Student: The target is a bacterial PIN domain-containing protein: MRVVFDTNIYVSAFGIPGGRAEEAYLGALRGRFELFTSVPILTETATVLQSKFDWAEEKTRELVQAISRVAIVVRTTSRLRVVEDEPDNRILECAVHAHADFIVTGDRHLLILGNYKGVQLIRLTDFLELLAGTE

The starting minibinder is: DEDEDESRRRLLRLAIQVLVDVLAVKFGLSEEDMEKLAKVLEKSAENYRSSSFDFADAVFEIADEDDFEYLLRRFARRRRKQ

The two are predicted to dock like this:
Amino acid sequence: MRVVFDTNIYVSAFGIPGGRAEEAYLGALRGRFELFTSVPILTETATVLQSKFDWAEEKTRELVQAISRVAIVVRTTSRLRVVEDEPDNRILECAVHAHADFIVTGDRHLLILGNYKGVQLIRLTDFLELLAGTE
Amino acid sequence: DEDEDESRRRLLRLAIQVLVDVLAVKFGLSEEDMEKLAKVLEKSAENYRSSSFDFADAVFEIADEDDFEYLLRRFARRRRKQ
Repeated sequence: MRVVFDTNIYVSAFGIPGGRAEEAYLGALRGRFELFTSVPILTETATVLQSKFDWAEEKTRELVQAISRVAIVVRTTSRLRVVEDEPDNRILECAVHAHADFIVTGDRHLLILGNYKGVQLIRLTDFLELLAGTE
Repeated sequence: DEDEDESRRRLLRLAIQVLVDVLAVKFGLSEEDMEKLAKVLEKSAENYRSSSFDFADAVFEIADEDDFEYLLRRFARRRRKQ
């Protein structure tokens, strides 16, 4: 099962530990699914953590390295303009290049799409239920 | 304008740092090699200018070339000889 996380999944997992986002990330760490990401997604994650959570540069770098050990970092070579929010387009690009089965997101604009080029857009809670059902 | 250019430069530095951290995990780079890599990527990125230029992807495109891995090994070897 090939999965891409929206930026806010990473922000929630590491900014507010003990929640469902951290549970999903730990699933990837434990090899329950293949997690894919990209430099644009990691860059936006770092931006949000620094600006909204006041993370120091060193802490942000450690996080990027930790995620890079768990996830497969794919290259995106095309610029999608599917939605108006450019960070959301970076999520879709990553998922298409990774041949992902799911994008896990809480963003209404992505969830309204439902499916993009065979990639399903799914809520975090629905993803965790799906993961539990496949055991 | 000045605010837009400053924001683009800040995003550029962050994207390069993210890429360096990703590649450092992949190739086991030292802190010194990471600094050299960042400077090479920053210089290379100056040559990619367009109105639709997304800096993170341009940096990725540069970094995936065989010349990039050669430069990494070259910097490591030169340090030992000095």

Tutor: All structures and outcomes here are computed predictions, untested by experiment.

Student: The first trial is A15V, in the binder's first helix, where alanine only grazes the target's V39 and T43. Does predicted binding go down?

Tutor: No, it goes up, and this becomes the reference. Valine still only grazes them, but the binder's F53, A56 and E61 now rest against the target's T43, V39 and R75, respectively. The extra bulk may help seat the third helix, which carries those residues.

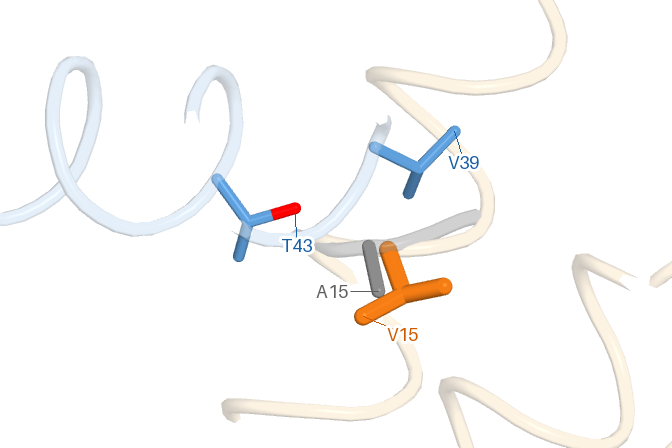
A15V beside the target's V39 and T43, with the old side chain gray, the new one orange and target residues blue. Only one of the repeated predictions is pictured each time, with dashes for its possible hydrogen bonds; a bond that most other predictions lack is treated as absent in the text.

Student: Next come L11P, L14I, V15A and L19P. L14 lies against the target's T43, A46 and T47, while the others brush V39 or T43. What happens to binding?

Tutor: It is predicted to fall sharply, with no reliable placement of the binder. Proline disrupts helical hydrogen bonding, so the first helix may be distorted, though no swap is tested alone.

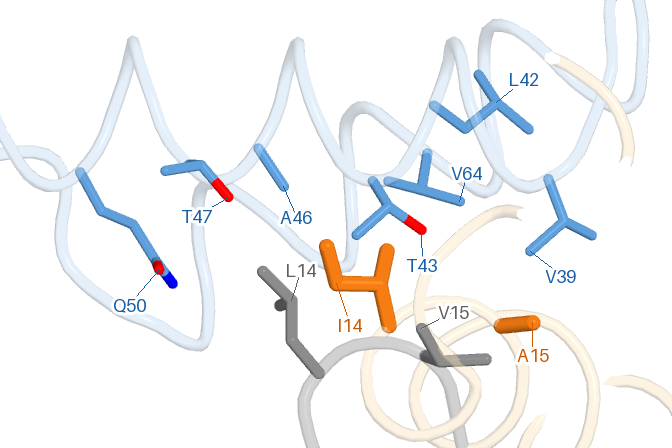
L14I and V15A laid onto the reference pose, near the target's V39, T43, A46 and T47.

Student: The binder's F53 covers the target's P40 and T43, and its backbone hydrogen-bonds to R79. True or false: F53Y would boost predicted affinity.

Tutor: False; it stays about level, so the reference stands. Tyrosine keeps P40 and T43 and reaches R90, while the binder's D64 loses its salt bridge to the target's R75. Either ring seems to suit this patch.

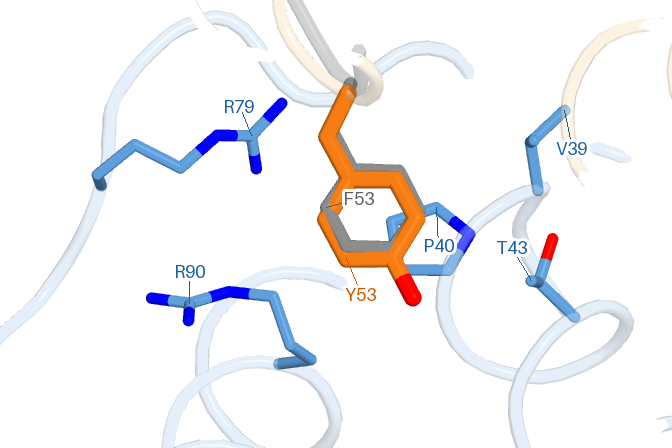
F53Y with the target's P40, T43, R79 and R90.

Student: Now V18A, D21L, A56L and D64H. V18 nestles among the target's V39, L42, T43 and V64; D21 bonds to R61 and Q65; A56 touches V39; and D64 pairs with R75. Tell me whether this variant gains or loses affinity.

Tutor: It loses heavily in the prediction, and no dependable pose emerges. Shrinking a central nonpolar side chain while removing two acids and enlarging an alanine may disturb too much, but the blame cannot be divided.

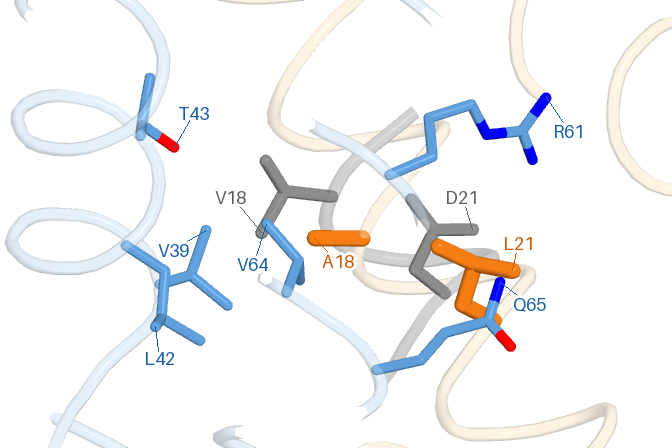
V18A and D21L laid onto the reference pose, near the target's V39, L42, R61, V64 and Q65.

Student: F53V replaces the ring lying on the target's P40 and T43. Is binding expected to drop?

Tutor: Yes, it drops. Valine leaves both and merely skims R79. It is probably too short to cover what the ring covers.

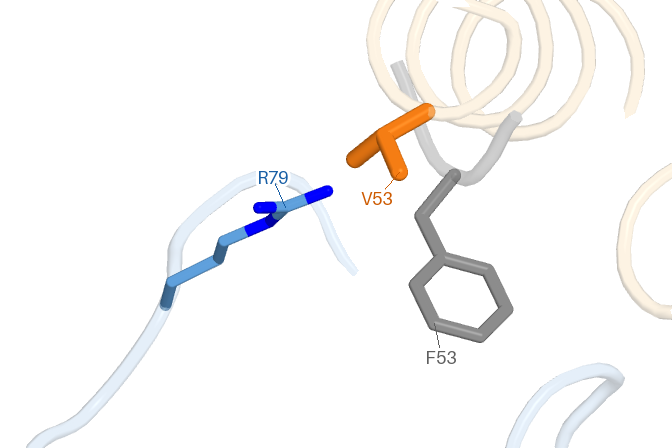
F53V near the target's R79, with the old binder laid onto the new pose.

Student: The binder's F60, in the third helix, leans on the target's V39, V73 and R75. What happens with F60Y?

Tutor: Binding likely stays put, and we keep the reference. Tyrosine touches V73 and hydrogen-bonds to its backbone, but gives up V39 and R75, and the binder's D64 loses its salt bridge. Gains and losses may cancel.

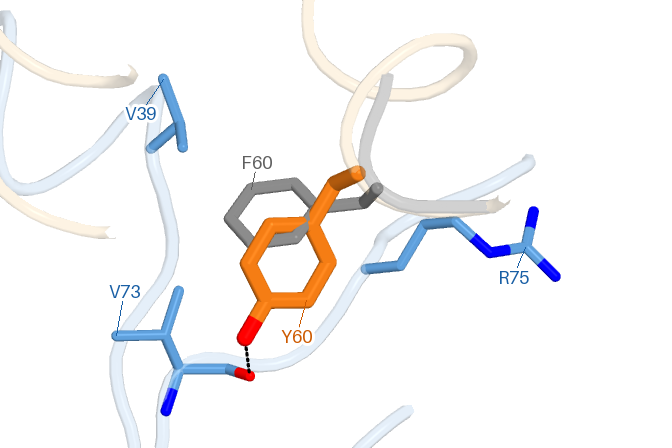
F60Y with the target's V39, V73 and R75.

Student: The binder's L19, in the first helix, scarcely meets the target's V39. True or false: L19F would raise predicted affinity.

Tutor: False; it falls a long way. Phenylalanine does press against V39, but the binder's A56 loses V39 and its D57 stops touching the target's R75. The ring may nudge the third helix out of place.

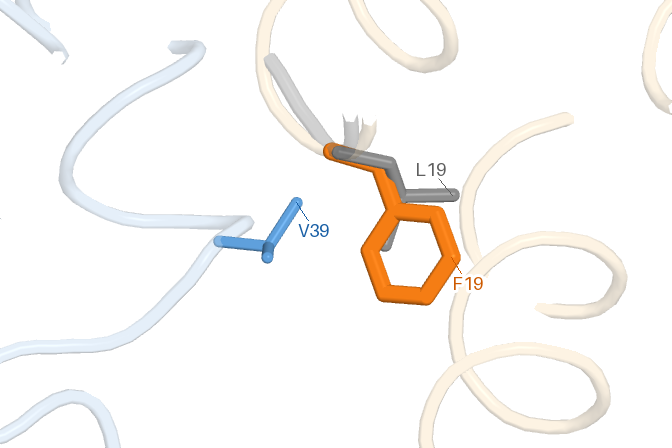
L19F beside the target's V39.

Student: The binder's D21 touches the target's V64, forms a salt bridge with R61 and hydrogen-bonds to Q65. Does D21S gain or lose affinity?

Tutor: Neither; predicted affinity is about unchanged, and so is not a reason to replace the reference. Serine keeps only V64, and the binder's A56 loses the target's V39. However, the binder's E31 now pairs with the target's R61, perhaps standing in for the missing acid.

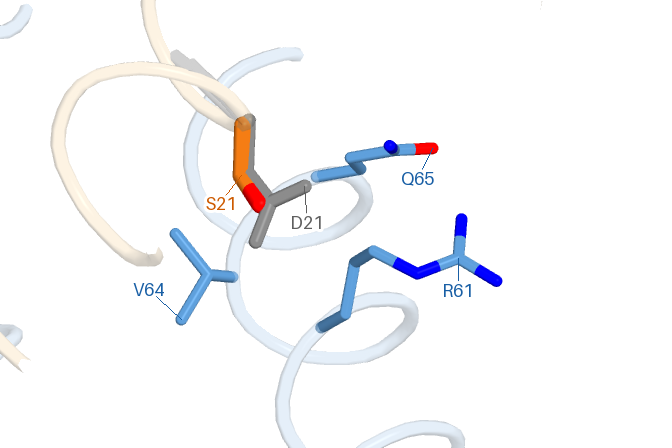
D21S with the target's R61, V64 and Q65.

Student: L19Q changes the leucine at the fringe of the target's V39. Does predicted binding go down?

Tutor: Yes. Glutamine hardly touches V39 either, but the pose shifts: the binder's F53 leaves the target's P40 and T43, and its A56 leaves V39. Since both a ring and a polar group disturb the third helix, leucine probably helps hold the binder's helices in register.

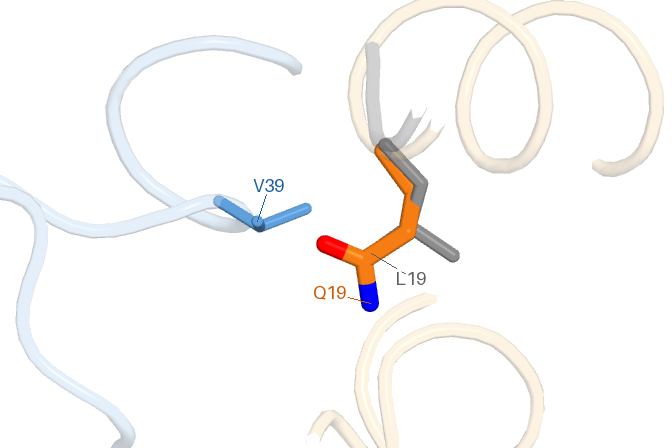
L19Q beside the target's V39.

Student: Take L11R, V15A, V18A and A56F together. L11 and V15 brush the target's T43, V18 fills the patch around V39, L42, T43 and V64, and A56 touches V39. What happens to binding?

Tutor: It likely goes down. The binder's R11 pairs with the target's E44, and A15 and L19 settle on T43 and V39, respectively. But A18 barely reaches its patch, F56 finds no lasting contact, and L14 and F53 lose T43. Lost packing may outweigh the new salt bridge, though no single swap can be blamed.

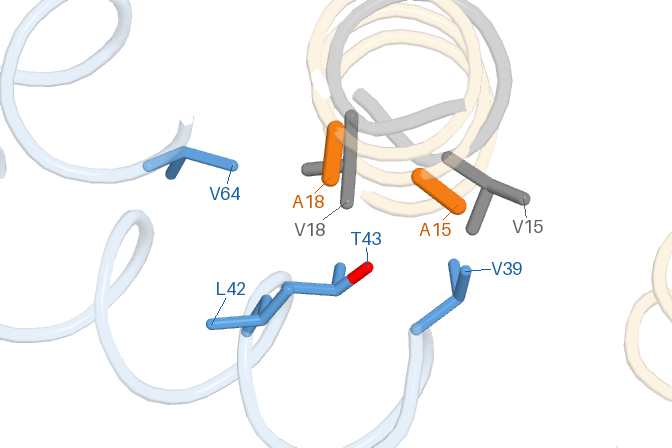
V18A and V15A with the target's V39, L42, T43 and V64.

Student: True or false: F53I, replacing the ring on the target's P40 and T43, would boost predicted affinity.

Tutor: False; it goes down. Isoleucine holds only P40, while the binder's D57 and F60 lose the target's R75 and V39, respectively. As with valine, a branched nonpolar group seems a poor substitute for a broad ring.

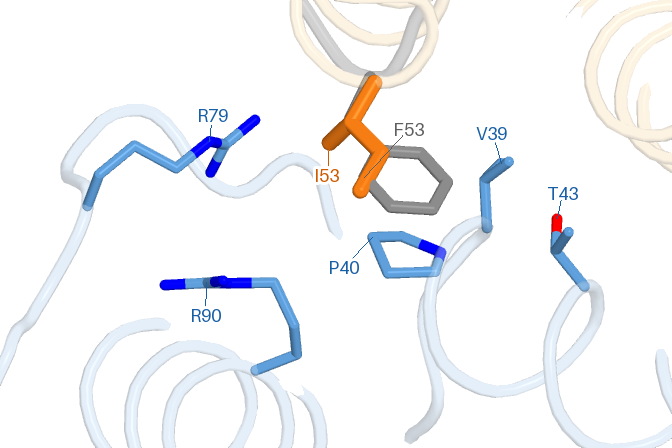
F53I with the target's P40, T43, R79 and R90.

Student: The binder's E61 lies against the target's R75. Tell me whether E61A gains or loses affinity.

Tutor: Neither, by the prediction, so the reference remains. Alanine still touches R75, suggesting that this contact does not need a negative charge.

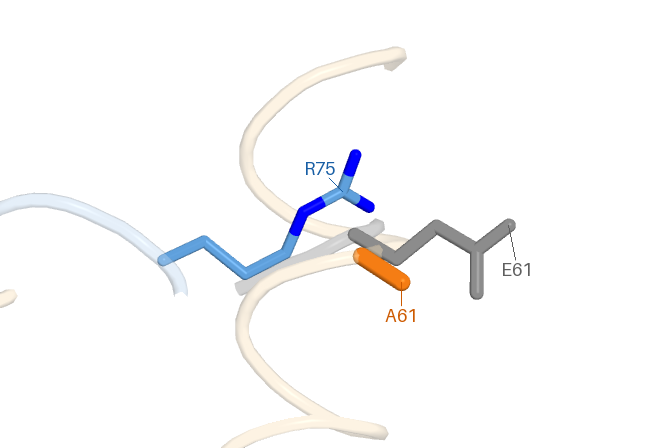
E61A beside the target's R75.

Student: The binder's D57 touches the target's R75 and forms a salt bridge with R79. Is binding expected to fall with D57L?

Tutor: Yes, it falls. Leucine only skims the target's P40 and T76, and the binder's A56 loses V39. An acid probably suits this arginine-rich loop better than a hydrocarbon.

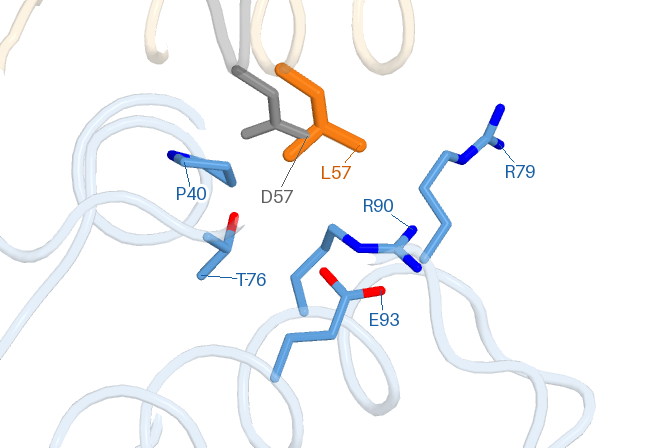
D57L near the target's P40, T76 and R79, with the old binder laid onto the new pose.

Student: What happens with F60L, which removes the ring resting on the target's V39, V73 and R75?

Tutor: Binding likely goes up, and F60L joins A15V in the reference. Leucine keeps only R75, while the binder's D57 gains a hydrogen bond to the backbone of the target's T76. A smaller side chain may let the third helix settle against that loop; its own contacts do not explain the gain.

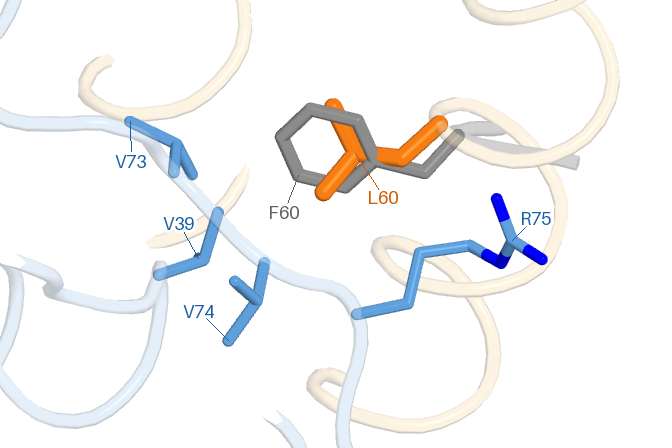
F60L with the target's V39, V73 and R75.

Student: Now L14M, Q17L, E61R and F75L. L14 touches the target's T43, A46 and T47; Q17 touches its E57 and R61; and E61 touches its R75. The binder's F75, in the fourth helix, has no lasting target contact. True or false: these would boost predicted affinity.

Tutor: True, and all four enter the reference. M14 keeps T43 and A46, positions 17 and 61 keep their partners, and L75 stays clear of the target. The binder's R13 gains a salt bridge with the target's E57, and its V18 gains packing against V39. The first helix may sit better, but no individual swap earns the credit.

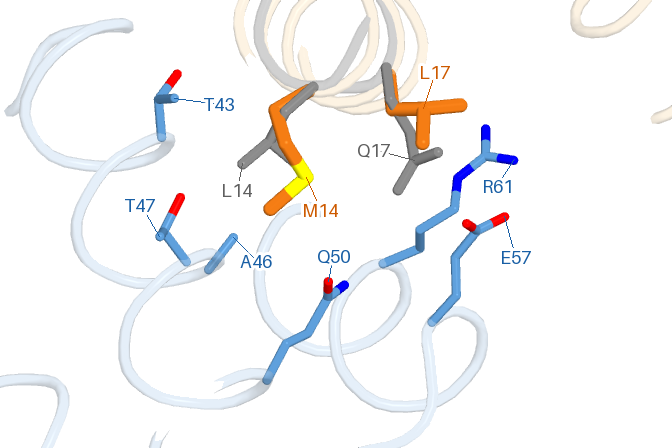
L14M and Q17L with the target's T43, A46, T47, E57 and R61.

Student: In this reference, the binder's F53 touches the target's P40, T43 and R90. Does F53Y gain or lose affinity here?

Tutor: Neither; the computed result is about level, so phenylalanine stays. Tyrosine keeps those partners and adds a backbone hydrogen bond to R79. Again, the ring seems to matter more than the hydroxyl.

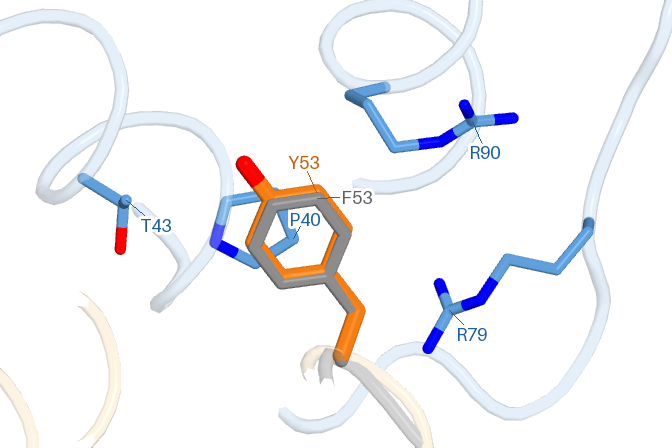
F53Y with the target's P40, T43, R79 and R90.

Student: The binder's V25, late in the first helix, sits against the target's Q65, S68 and R69. Does predicted binding go down with V25W?

Tutor: Yes. Tryptophan keeps S68 and R69 and hydrogen-bonds to the S68 backbone, but loses Q65. The binder's F53 also gains a backbone hydrogen bond to the target's R79. These contacts do not clearly explain the decline; the large ring may simply fit less comfortably.

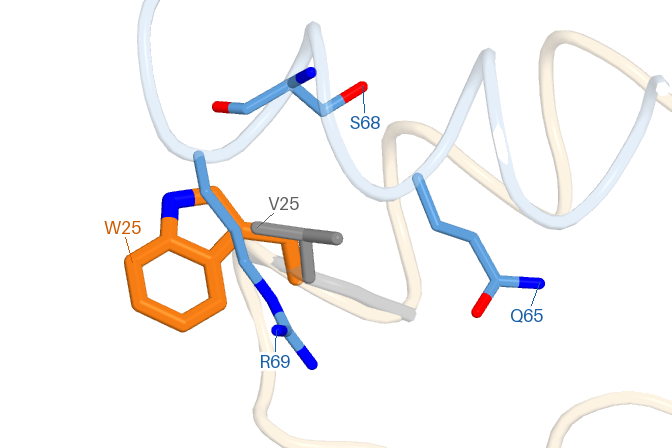
V25W with the target's Q65, S68 and R69.

Student: Consider V15S, A56L, L60Y and R61Y. V15 grazes the target's V39 and T43, A56 touches V39, and the binder's L60 and R61 both meet the target's R75. What happens to binding?

Tutor: It is predicted to drop steeply. S15 still grazes its partners and L56 loses steady contact. Y60 moves to the target's V39 and P40, Y61 to T77, and M14 reaches Q50. The binder's F53 loses the target's R90, and its D54 and D64 lose salt bridges to R79 and R75. The combined bulk may displace the third helix.

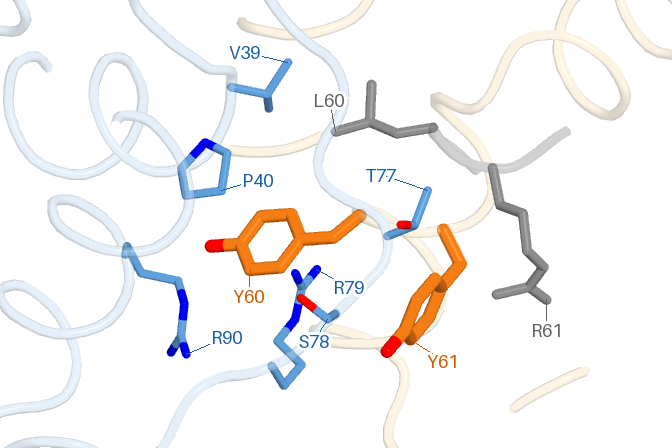
L60Y and R61Y near the target's V39, P40, T77 and R79, with the old binder laid onto the new pose.

Student: The binder's E32, in the second helix, makes no lasting contact with the target. True or false: E32A would boost predicted affinity.

Tutor: False; it stays about level, and the swap is not kept. Alanine makes no steady contact either, which probably explains the indifference.

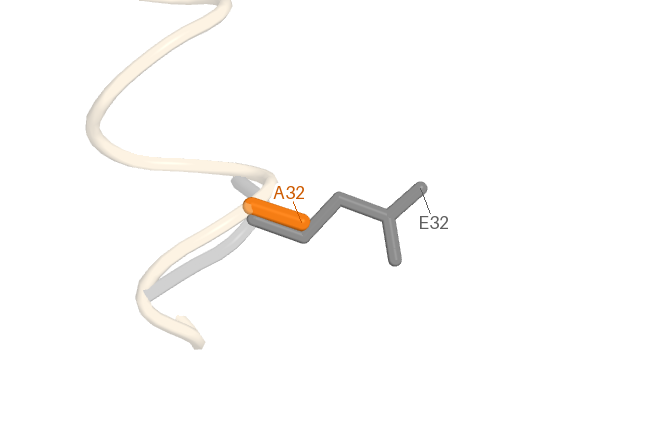
E32A, with no target residue close enough to be drawn.

Student: Which design is best overall?

Tutor: The one carrying L14M, A15V, Q17L, F60L, E61R and F75L. It is predicted to bind far better than the start, with a confidently modelled interface: DEDEDESRRRLLRMVILVLVDVLAVKFGLSEEDMEKLAKVLEKSAENYRSSSFDFADAVLRIADEDDFEYLLRRLARRRRKQ

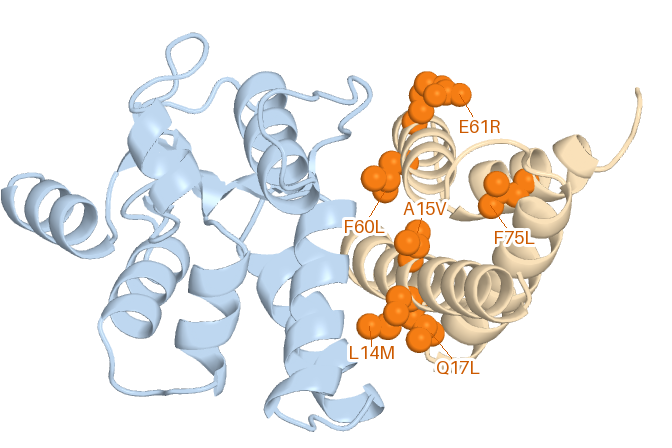
The final complex, with the target pale blue, the binder pale orange and side chains that differ from the start as orange spheres.

Student: What does this target want from a binder?

Tutor: The predictions favor two helices with well-fitted nonpolar side chains and charged residues around them. On the binder's first helix, M14, V18 and V22 cover the target's T43, A46, V39, L42, V64 and V73, while L17 lies against its E57 and R61. Valine is preferred to alanine at binder position 15 and to tryptophan at 25, and leucine suits 19 despite little direct contact. The binder's R13 and D21 pair with the target's E57 and R61, although D21 is replaceable by serine.

On the third helix, the predictions favor an aromatic ring at 53, over the target's P40, T43 and R90, an acid at 57, and leucine at 60, against R75. The binder's D54 and D64 pair with the target's R79 and R75, while position 61 needs no acid.

They disfavor valine or isoleucine at 53, leucine at 57, and phenylalanine or glutamine at 19. Prolines in the first helix, alanine at 18 and bulky residues at 56 also look risky, though these appear only in combinations. Above all, they favor swaps that keep both helices seated, since a new contact can come at the cost of others.